# Mutating a nanobody against a helix-turn-helix protein

Target, a DNA binding HTH domain-containing protein from Fastidiosibacteraceae: MAATMHYKLKPDEQSAETFPLREVVRKRVQHYYKMVSQEGLNPDDVYELIMEETECPMIEATMDFTGGNQSRSARILGLNRGTFRKKLEQYNMLEAEDESPLK

Starting nanobody: EVQLVESGGGVVQPGGSLRLSCVASRIPFRLYLMAWYRQTPGNQRDWLATILKSGSTAYADSVKGRFTVSRDNAKNTVYLQMNSLRPEDTALYYCRDKAYDYWGQGTLVTVSS

Backbone model:
């Protein structure tokens, strides 16, 4: 198959969208270990790195989907509202219109 | 859309000091694996120092004890403090995000009498 289709072998963006997420994560973690090790450093904070790199875009996409509705976004993600709001604060995603009253 | 912008280069006498800055506009603004390099005309870029988000650092032997890399995560900025500068430190200095392989445009440092 691949040997005979040299001008059509590039995947398009839809193929990238269906590539297994677990493999993308594996490859990026492996790449990070390789790059850190080049100068003799030990990787650290890798859990935080990977969670931030996945949580931020997941939350952003969900907020876009709900038109910025925090309660619906939290429900969709399966998070209680307090936990969801803490993640928004952690990632600097809070909007002024949806902040707690100044009272 | 990541941009890395170096600044702080200039002309300094041997034995002097300079502090370079590298400001990032990347999202997320986490800069997990940042490094400094330098390049003289006709040569490859030489690695100088690396800093992790945690603050862990590594240095090339040629700059240990003279250069210090540091960071301010709130400002998405990485610094290179260069002390005891020598004429051979004259170069174009680059910052690099090694996790995603982004480079800045460089800032020129000239060490001359």
């Amino acid at each position: 198959m691949a040997a005979t289709m040299h001008y059509k072998l590039k995947p398009d963006e839809q193929s990238a969208e269906t590539f297994p997420l677990r493999e993308v994560v594996r490859k990026r973690v492996q790449h990070y270990y390789k790059m850190v090790s080049q100068e003799g450093l030990n990787p650290d904070d890798v859990y935080e790195l990977i969670m931030e790199e996945t949580e931020c875009p997941m939350i952003e996409a969900t907020m876009d989907f709900t038109g910025g509705n925090q309660s619906r976004s939290a429900r969709i993600l399966g998070l209680n509202r307090g936990t969801f709001r803490k993640k928004l604060e952690q990632y600097n995603m809070l909007e002024a219109e949806d902040e707690s009253p100044l009272k | 859309e990541v941009q890395l912008v170096e600044s702080g280069g200039g002309v300094v006498q041997p034995g002097g000091s300079l502090r370079l800055s590298c400001v990032a506009s990347r999202i997320p603004f986490r800069l997990y694996l940042m490094a400094w390099y330098r390049q003289t005309p006709g040569n490859q870029r030489d690695w100088l120092a690396t800093i992790l988000k945690s603050g862990s650092t590594a240095y090339a032997d040629s700059v240990k004890g003279r250069f210090t890399v540091s960071r301010d995560n709130a400002k998405n900025t990485v610094y290179l403090q260069m002390n005891s500068l020598r004429p051979e430190d004259t170069a174009l200095y680059y910052c690099r995000d090694k996790a995603y392989d982004y480079w800045g445009q460089g800032t020129l440092v000239t060490v001359s009498s």

The site was largely helical, with a hydrophobic patch (target Y32, M35, V36, L41, L49) among acidic side chains (target E39, D44, E48, E52, E53). The binder initially covered the patch with its own Y32, L33 and L52, while its R30, K53 and K98 formed salt bridges. All structures and binding changes here were computed predictions, with nothing measured at the bench.

## 1. F29P, T50I

Changing F to P at position 29 and T to I at position 50 hurt predicted binding. Binder position 29 had no stable contact either way, though proline may have constrained CDR1. I50 lay against target E39 instead of L41, placing a nonpolar group beside a charge.

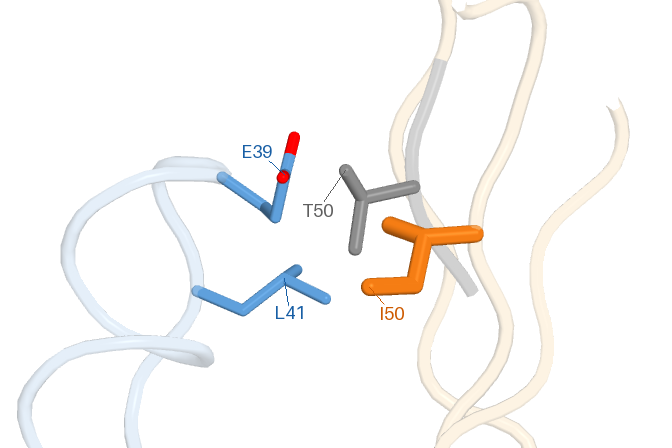
T50I with target E39 and L41, showing the old side chain in gray, the new in orange and target residues in blue. Each close-up shows one of several predicted models, with close polar atoms joined by dashes; the text goes by what most predictions agree on, which may be fewer bonds.

## 2. A58N, K98R

A to N at position 58 and K to R at position 98 left modelled binding on par with the running best, so neither was kept. N58 added a hydrogen bond to the target E39 backbone. R98 still paired with target E39 but lost M35, so gains and losses may have cancelled.

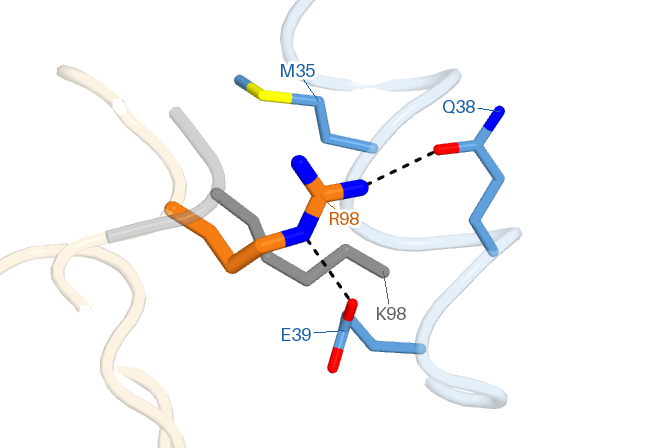
K98R with target M35, Q38 and E39.

## 3. R30I, A58M, Y100H

After R to I at position 30, A to M at 58 and Y to H at 100, predicted affinity stood below that of the running best. I30 gave up the salt bridge to target E52, and H100 the hydrogen bond to target E53. These polar losses probably outweighed M58's added contact with target G40.

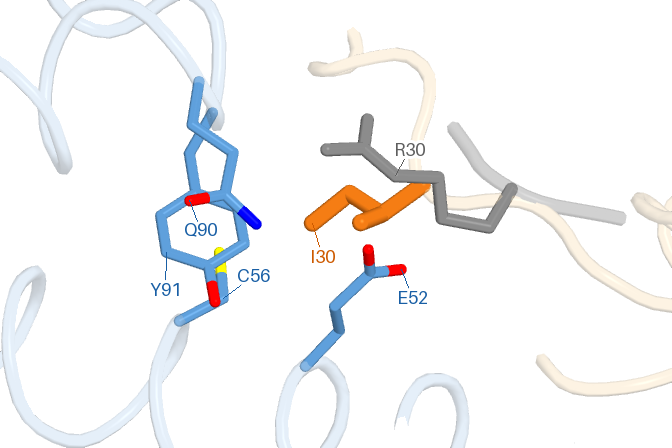
R30I with target E52, C56, Q90 and Y91.

## 4. L52Y, S56D, Y100I

The mutant with L to Y at position 52, S to D at 56 and Y to I at 100 was predicted to bind far worse. It could not be placed reliably, leaving its contacts unknown. Tyrosine may have crowded target V36 and L41, and aspartate may have repelled target D44.

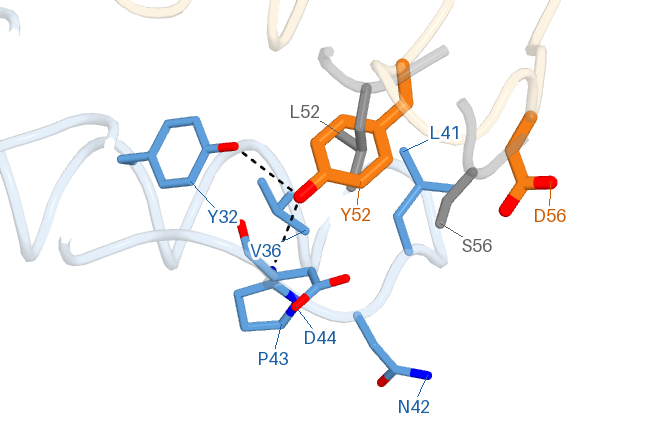
L52Y and S56D with target V36, L41 and D44.

## 5. Y32P, A58V

Once Y to P at position 32 and A to V at 58 were in, expected affinity was lower. P32 still touched target L49 but lacked tyrosine's hydrogen bond to target E52, and neighbouring binder L33 lost some packing. V58 simply kept alanine's contact with target L41.

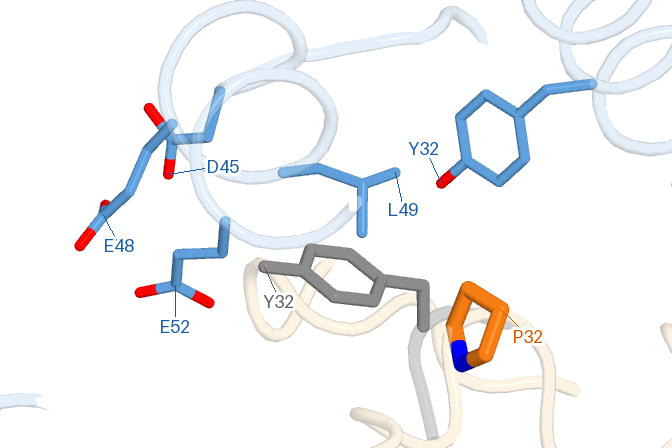
Binder Y32P with target Y32, L49 and E52.

## 6. Y32E, T50W, Y100I

Changing Y to E at position 32, T to W at 50 and Y to I at 100 hurt predicted binding badly. No trustworthy pose emerged. Both tyrosines had hydrogen-bonded to target glutamates, which a glutamate would tend to repel and an isoleucine side chain cannot satisfy.

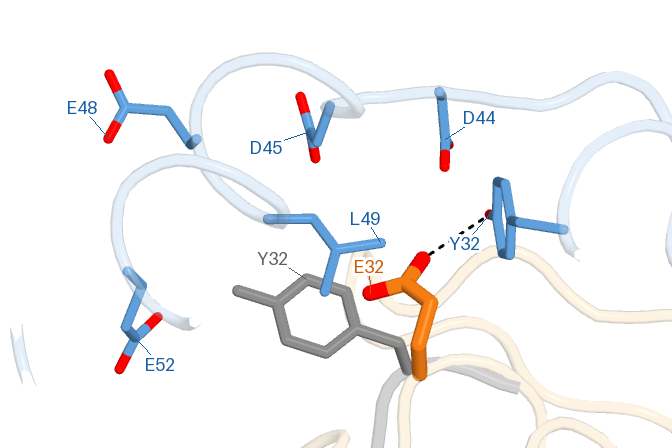
Binder Y32E with target E48, L49 and E52.

## 7. R30K, S56D, A58V

R to K at position 30, S to D at 56 and A to V at 58 made modelled binding inferior to the running best. K30 and V58 preserved their predecessors' contacts. The likelier cause was D56, which replaced a hydrogen bond to target D44 with a nearby negative charge.

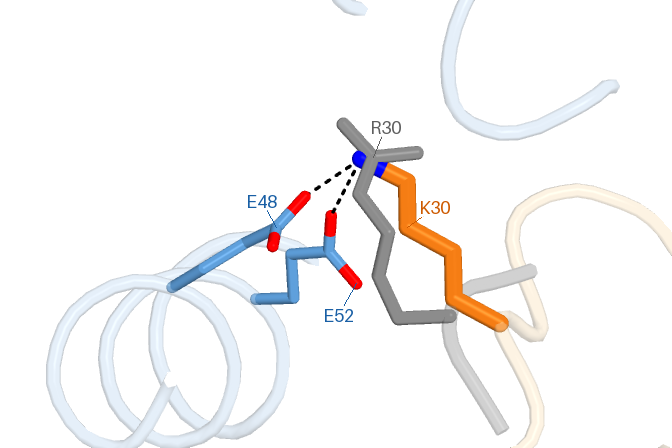
R30K with target E48 and E52, the old binder overlaid on the new pose.

## 8. P28R, K98R

With P to R at position 28 and K to R at 98, computed affinity fell below that of the running best. Binder R28 reached target M93 and formed a salt bridge with E60, where proline had no lasting contact. R98, however, lost hydrogen bonds to target Q38 and the M35 backbone, which may have cost more.

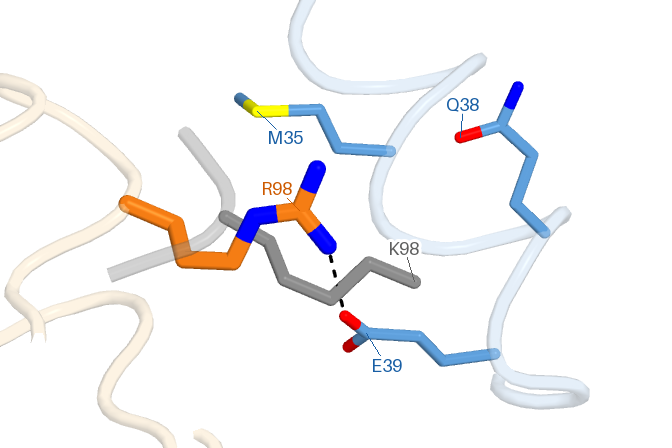
K98R beside target M35, Q38 and E39.

## 9. Y32P, S54R

The mutant carrying Y to P at position 32 and S to R at 54 was judged worse in predicted binding. R54 traded a hydrogen bond to target D44 for a salt bridge with D45. That apparently did not compensate for P32, which again lacked the bond to target E52.

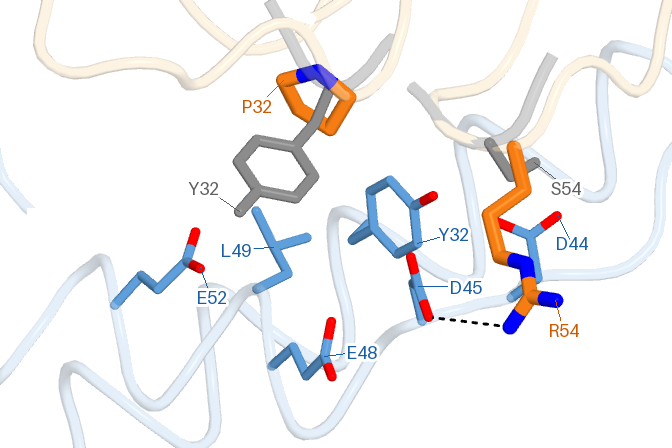
Binder Y32P and S54R with target D44, D45, L49 and E52.

## 10. P28N, A99L

Once P to N at position 28 and A to L at 99 were in, predicted affinity was higher, and this mutant replaced the starting design as the running best. N28 rested against target C56 and hydrogen-bonded to the target Y91 backbone. Where alanine had only grazed the surface, L99 packed against target Y32 and bonded through its backbone to target H31.

Binder Y32 also gained a hydrogen bond to target E53, while binder R30 lost its salt bridge. The wider footprint plausibly explained the gain, though neither mutation was tested alone.

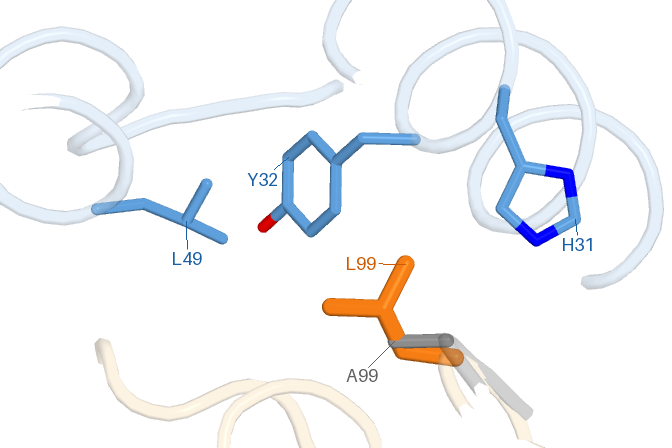
A99L with target H31, Y32 and L49.

## 11. S56A, L99F, Y100L

Changing S to A at position 56, L to F at 99 and Y to L at 100 hurt predicted binding. A56 stayed peripheral. F99 spread across target R28, Y32, L49, I50 and E53, but the pose shifted, binder N28 left target C56, and L100 lacked the hydrogen bond to target E53. Extra packing seemed a poor exchange.

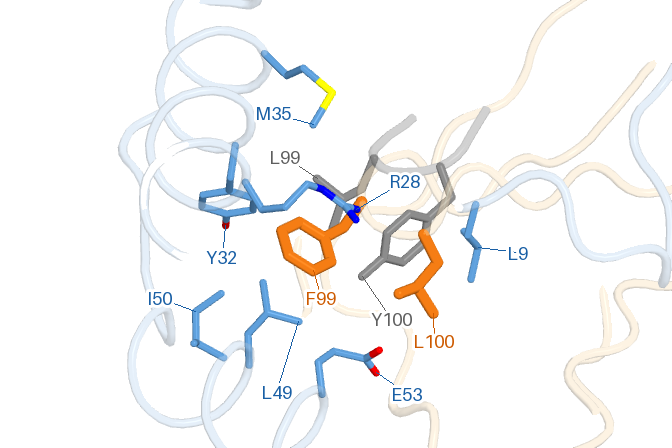
L99F and Y100L with target R28, Y32, L49, I50 and E53.

## 12. L33V, S54Y, T57Q

L to V at position 33, S to Y at 54 and T to Q at 57 made expected binding inferior to the running best. The shorter V33 touched target Y32 instead of V36, possibly loosening the hydrophobic centre. Y54 hydrogen-bonded to target E48 instead of D44, and Q57 remained marginal.

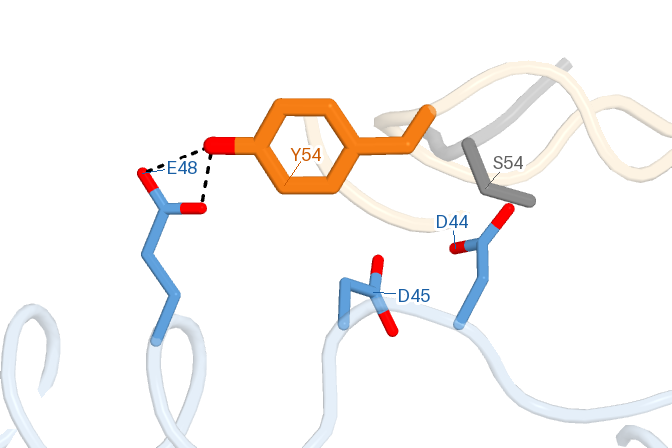
S54Y with target D44, D45 and E48.

## 13. R30L, Y32H, Y100T

After R to L at position 30, Y to H at 32 and Y to T at 100, predicted affinity stood far below that of the running best. L30 lost a hydrogen bond to the target Q90 backbone. Neither H32 nor T100 hydrogen-bonded to target E53, suggesting that the tyrosines' reach mattered.

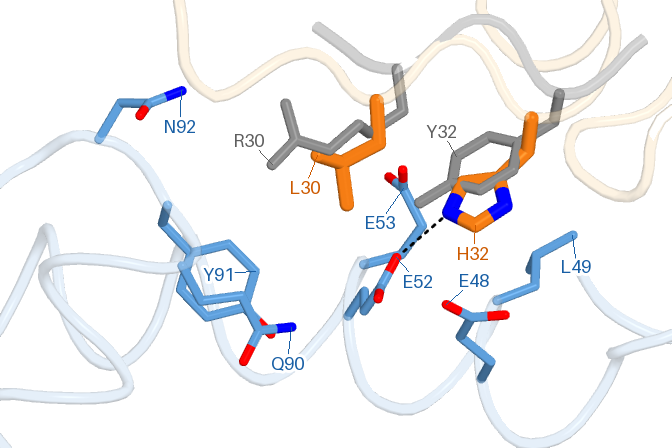
Binder Y32H and R30L with target L49, E52, E53 and Q90.

## 14. K53Y, A58V

The mutant with K to Y at position 53 and A to V at 58 was computed to bind worse. K53 had bridged target E48 and E52, whereas neutral tyrosine only brushed E52. V58 stayed on target L41, so the lost charge was the more apparent explanation.

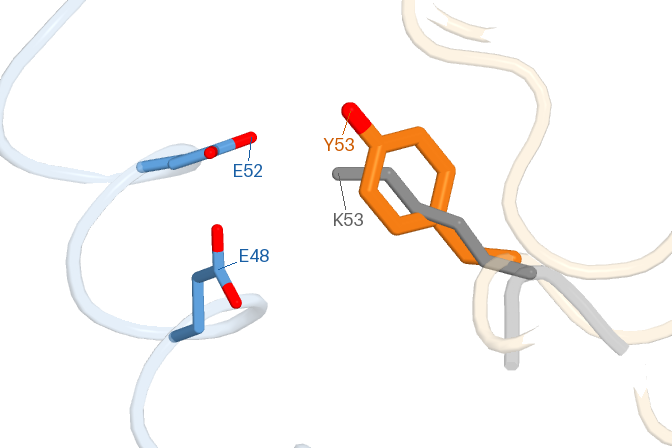
K53Y with target E48 and E52.

## 15. I27L, A58W

Once I to L at position 27 and A to W at 58 were in, expected affinity was much lower. L27 exchanged packing against target N92 for a backbone hydrogen bond, and W58 still touched target L41. These contacts did not explain the drop, although tryptophan's bulk was a possible cause.

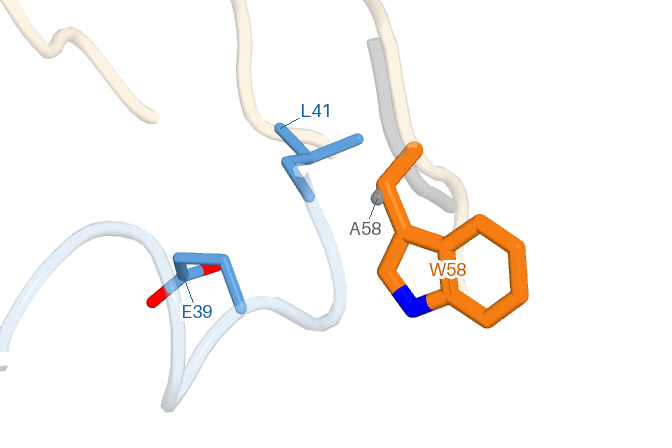
A58W with target E39 and L41.

## 16. T50Y, K98Q, L99V

Changing T to Y at position 50, K to Q at 98 and L to V at 99 sharply weakened predicted binding. Target E39 lost both its hydrogen bond from T50 and its salt bridge from K98, probably leaving its charge poorly satisfied. V99 touched target L49 instead of H31 and Y32.

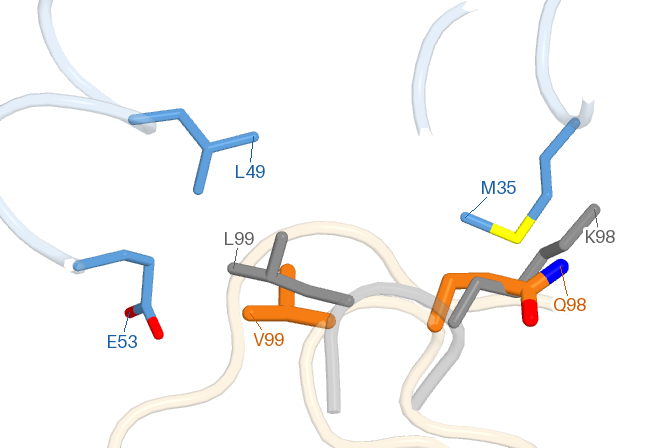
L99V and K98Q with target M35, L49 and E53, the old binder overlaid on the new pose.

## 17. S56A, A58N, K98R

S to A at position 56, A to N at 58 and K to R at 98 made modelled binding superior to the running best, and all were kept. N58 added a hydrogen bond to the target E39 backbone. R98 left target M35 but bonded to Q38 and retained the E39 salt bridge, while binder W47 also hydrogen-bonded to that glutamate.

This polar network may have driven the gain. However, A58N with K98R had been neutral in mutant 2, so the result presumably depended on N28 and L99, or on A56, which hardly touched the target.

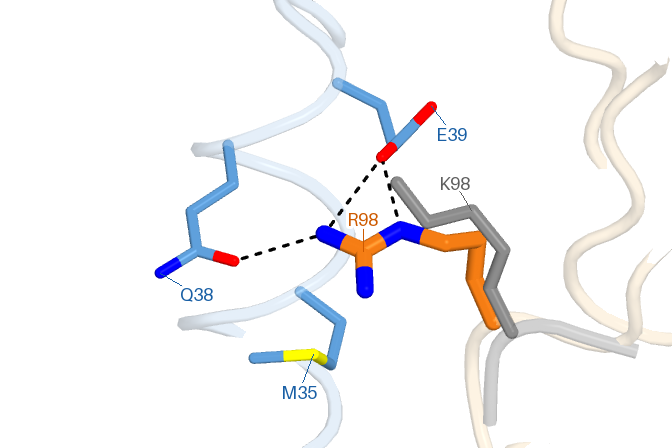
K98R alongside target M35, Q38 and E39.

## The best design

Mutant 17 was best overall: EVQLVESGGGVVQPGGSLRLSCVASRINFRLYLMAWYRQTPGNQRDWLATILKSGATNYADSVKGRFTVSRDNAKNTVYLQMNSLRPEDTALYYCRDRLYDYWGQGTLVTVSS

It carried P28N, S56A, A58N, K98R and A99L. It was predicted to bind far better than the start, with moderate confidence in the modelled interface.

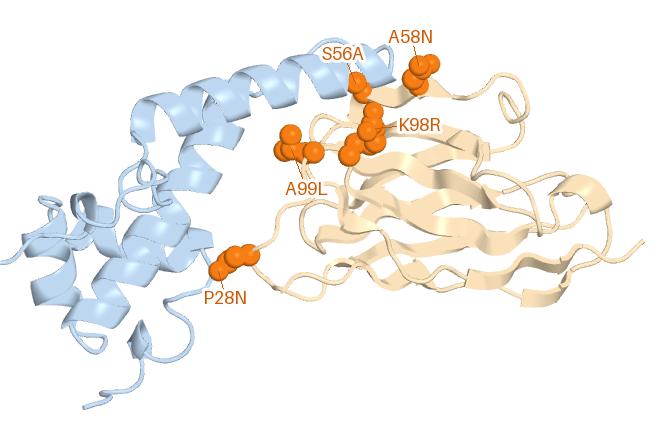
The whole final complex, with the target pale blue, the binder pale orange and mutated side chains as orange spheres.

## What the predictions favoured

Because mutations came in groups, preferences at single positions remained inferences. The predictions favoured medium-sized hydrophobic side chains over the central patch: binder L33, L52 and L99 against target Y32, M35, V36 and L41. At the edge, binder N28 supplied a compact polar partner for the target Y91 backbone.

Around the patch, they favoured hydrogen-bond donors and positive charges facing the acids. Binder W47, T50, N58 and R98 surrounded target E39, K53 paired with target E48 and E52, and S54 met target D44. Tyrosines at binder positions 32 and 100 reached target E53, and every mutant replacing either fared worse.

They disfavoured acidic side chains at binder positions 32 and 56, proline at 32, large aromatics at 50, 52, 58 and 99, and loss of positive charge at 53 or 98.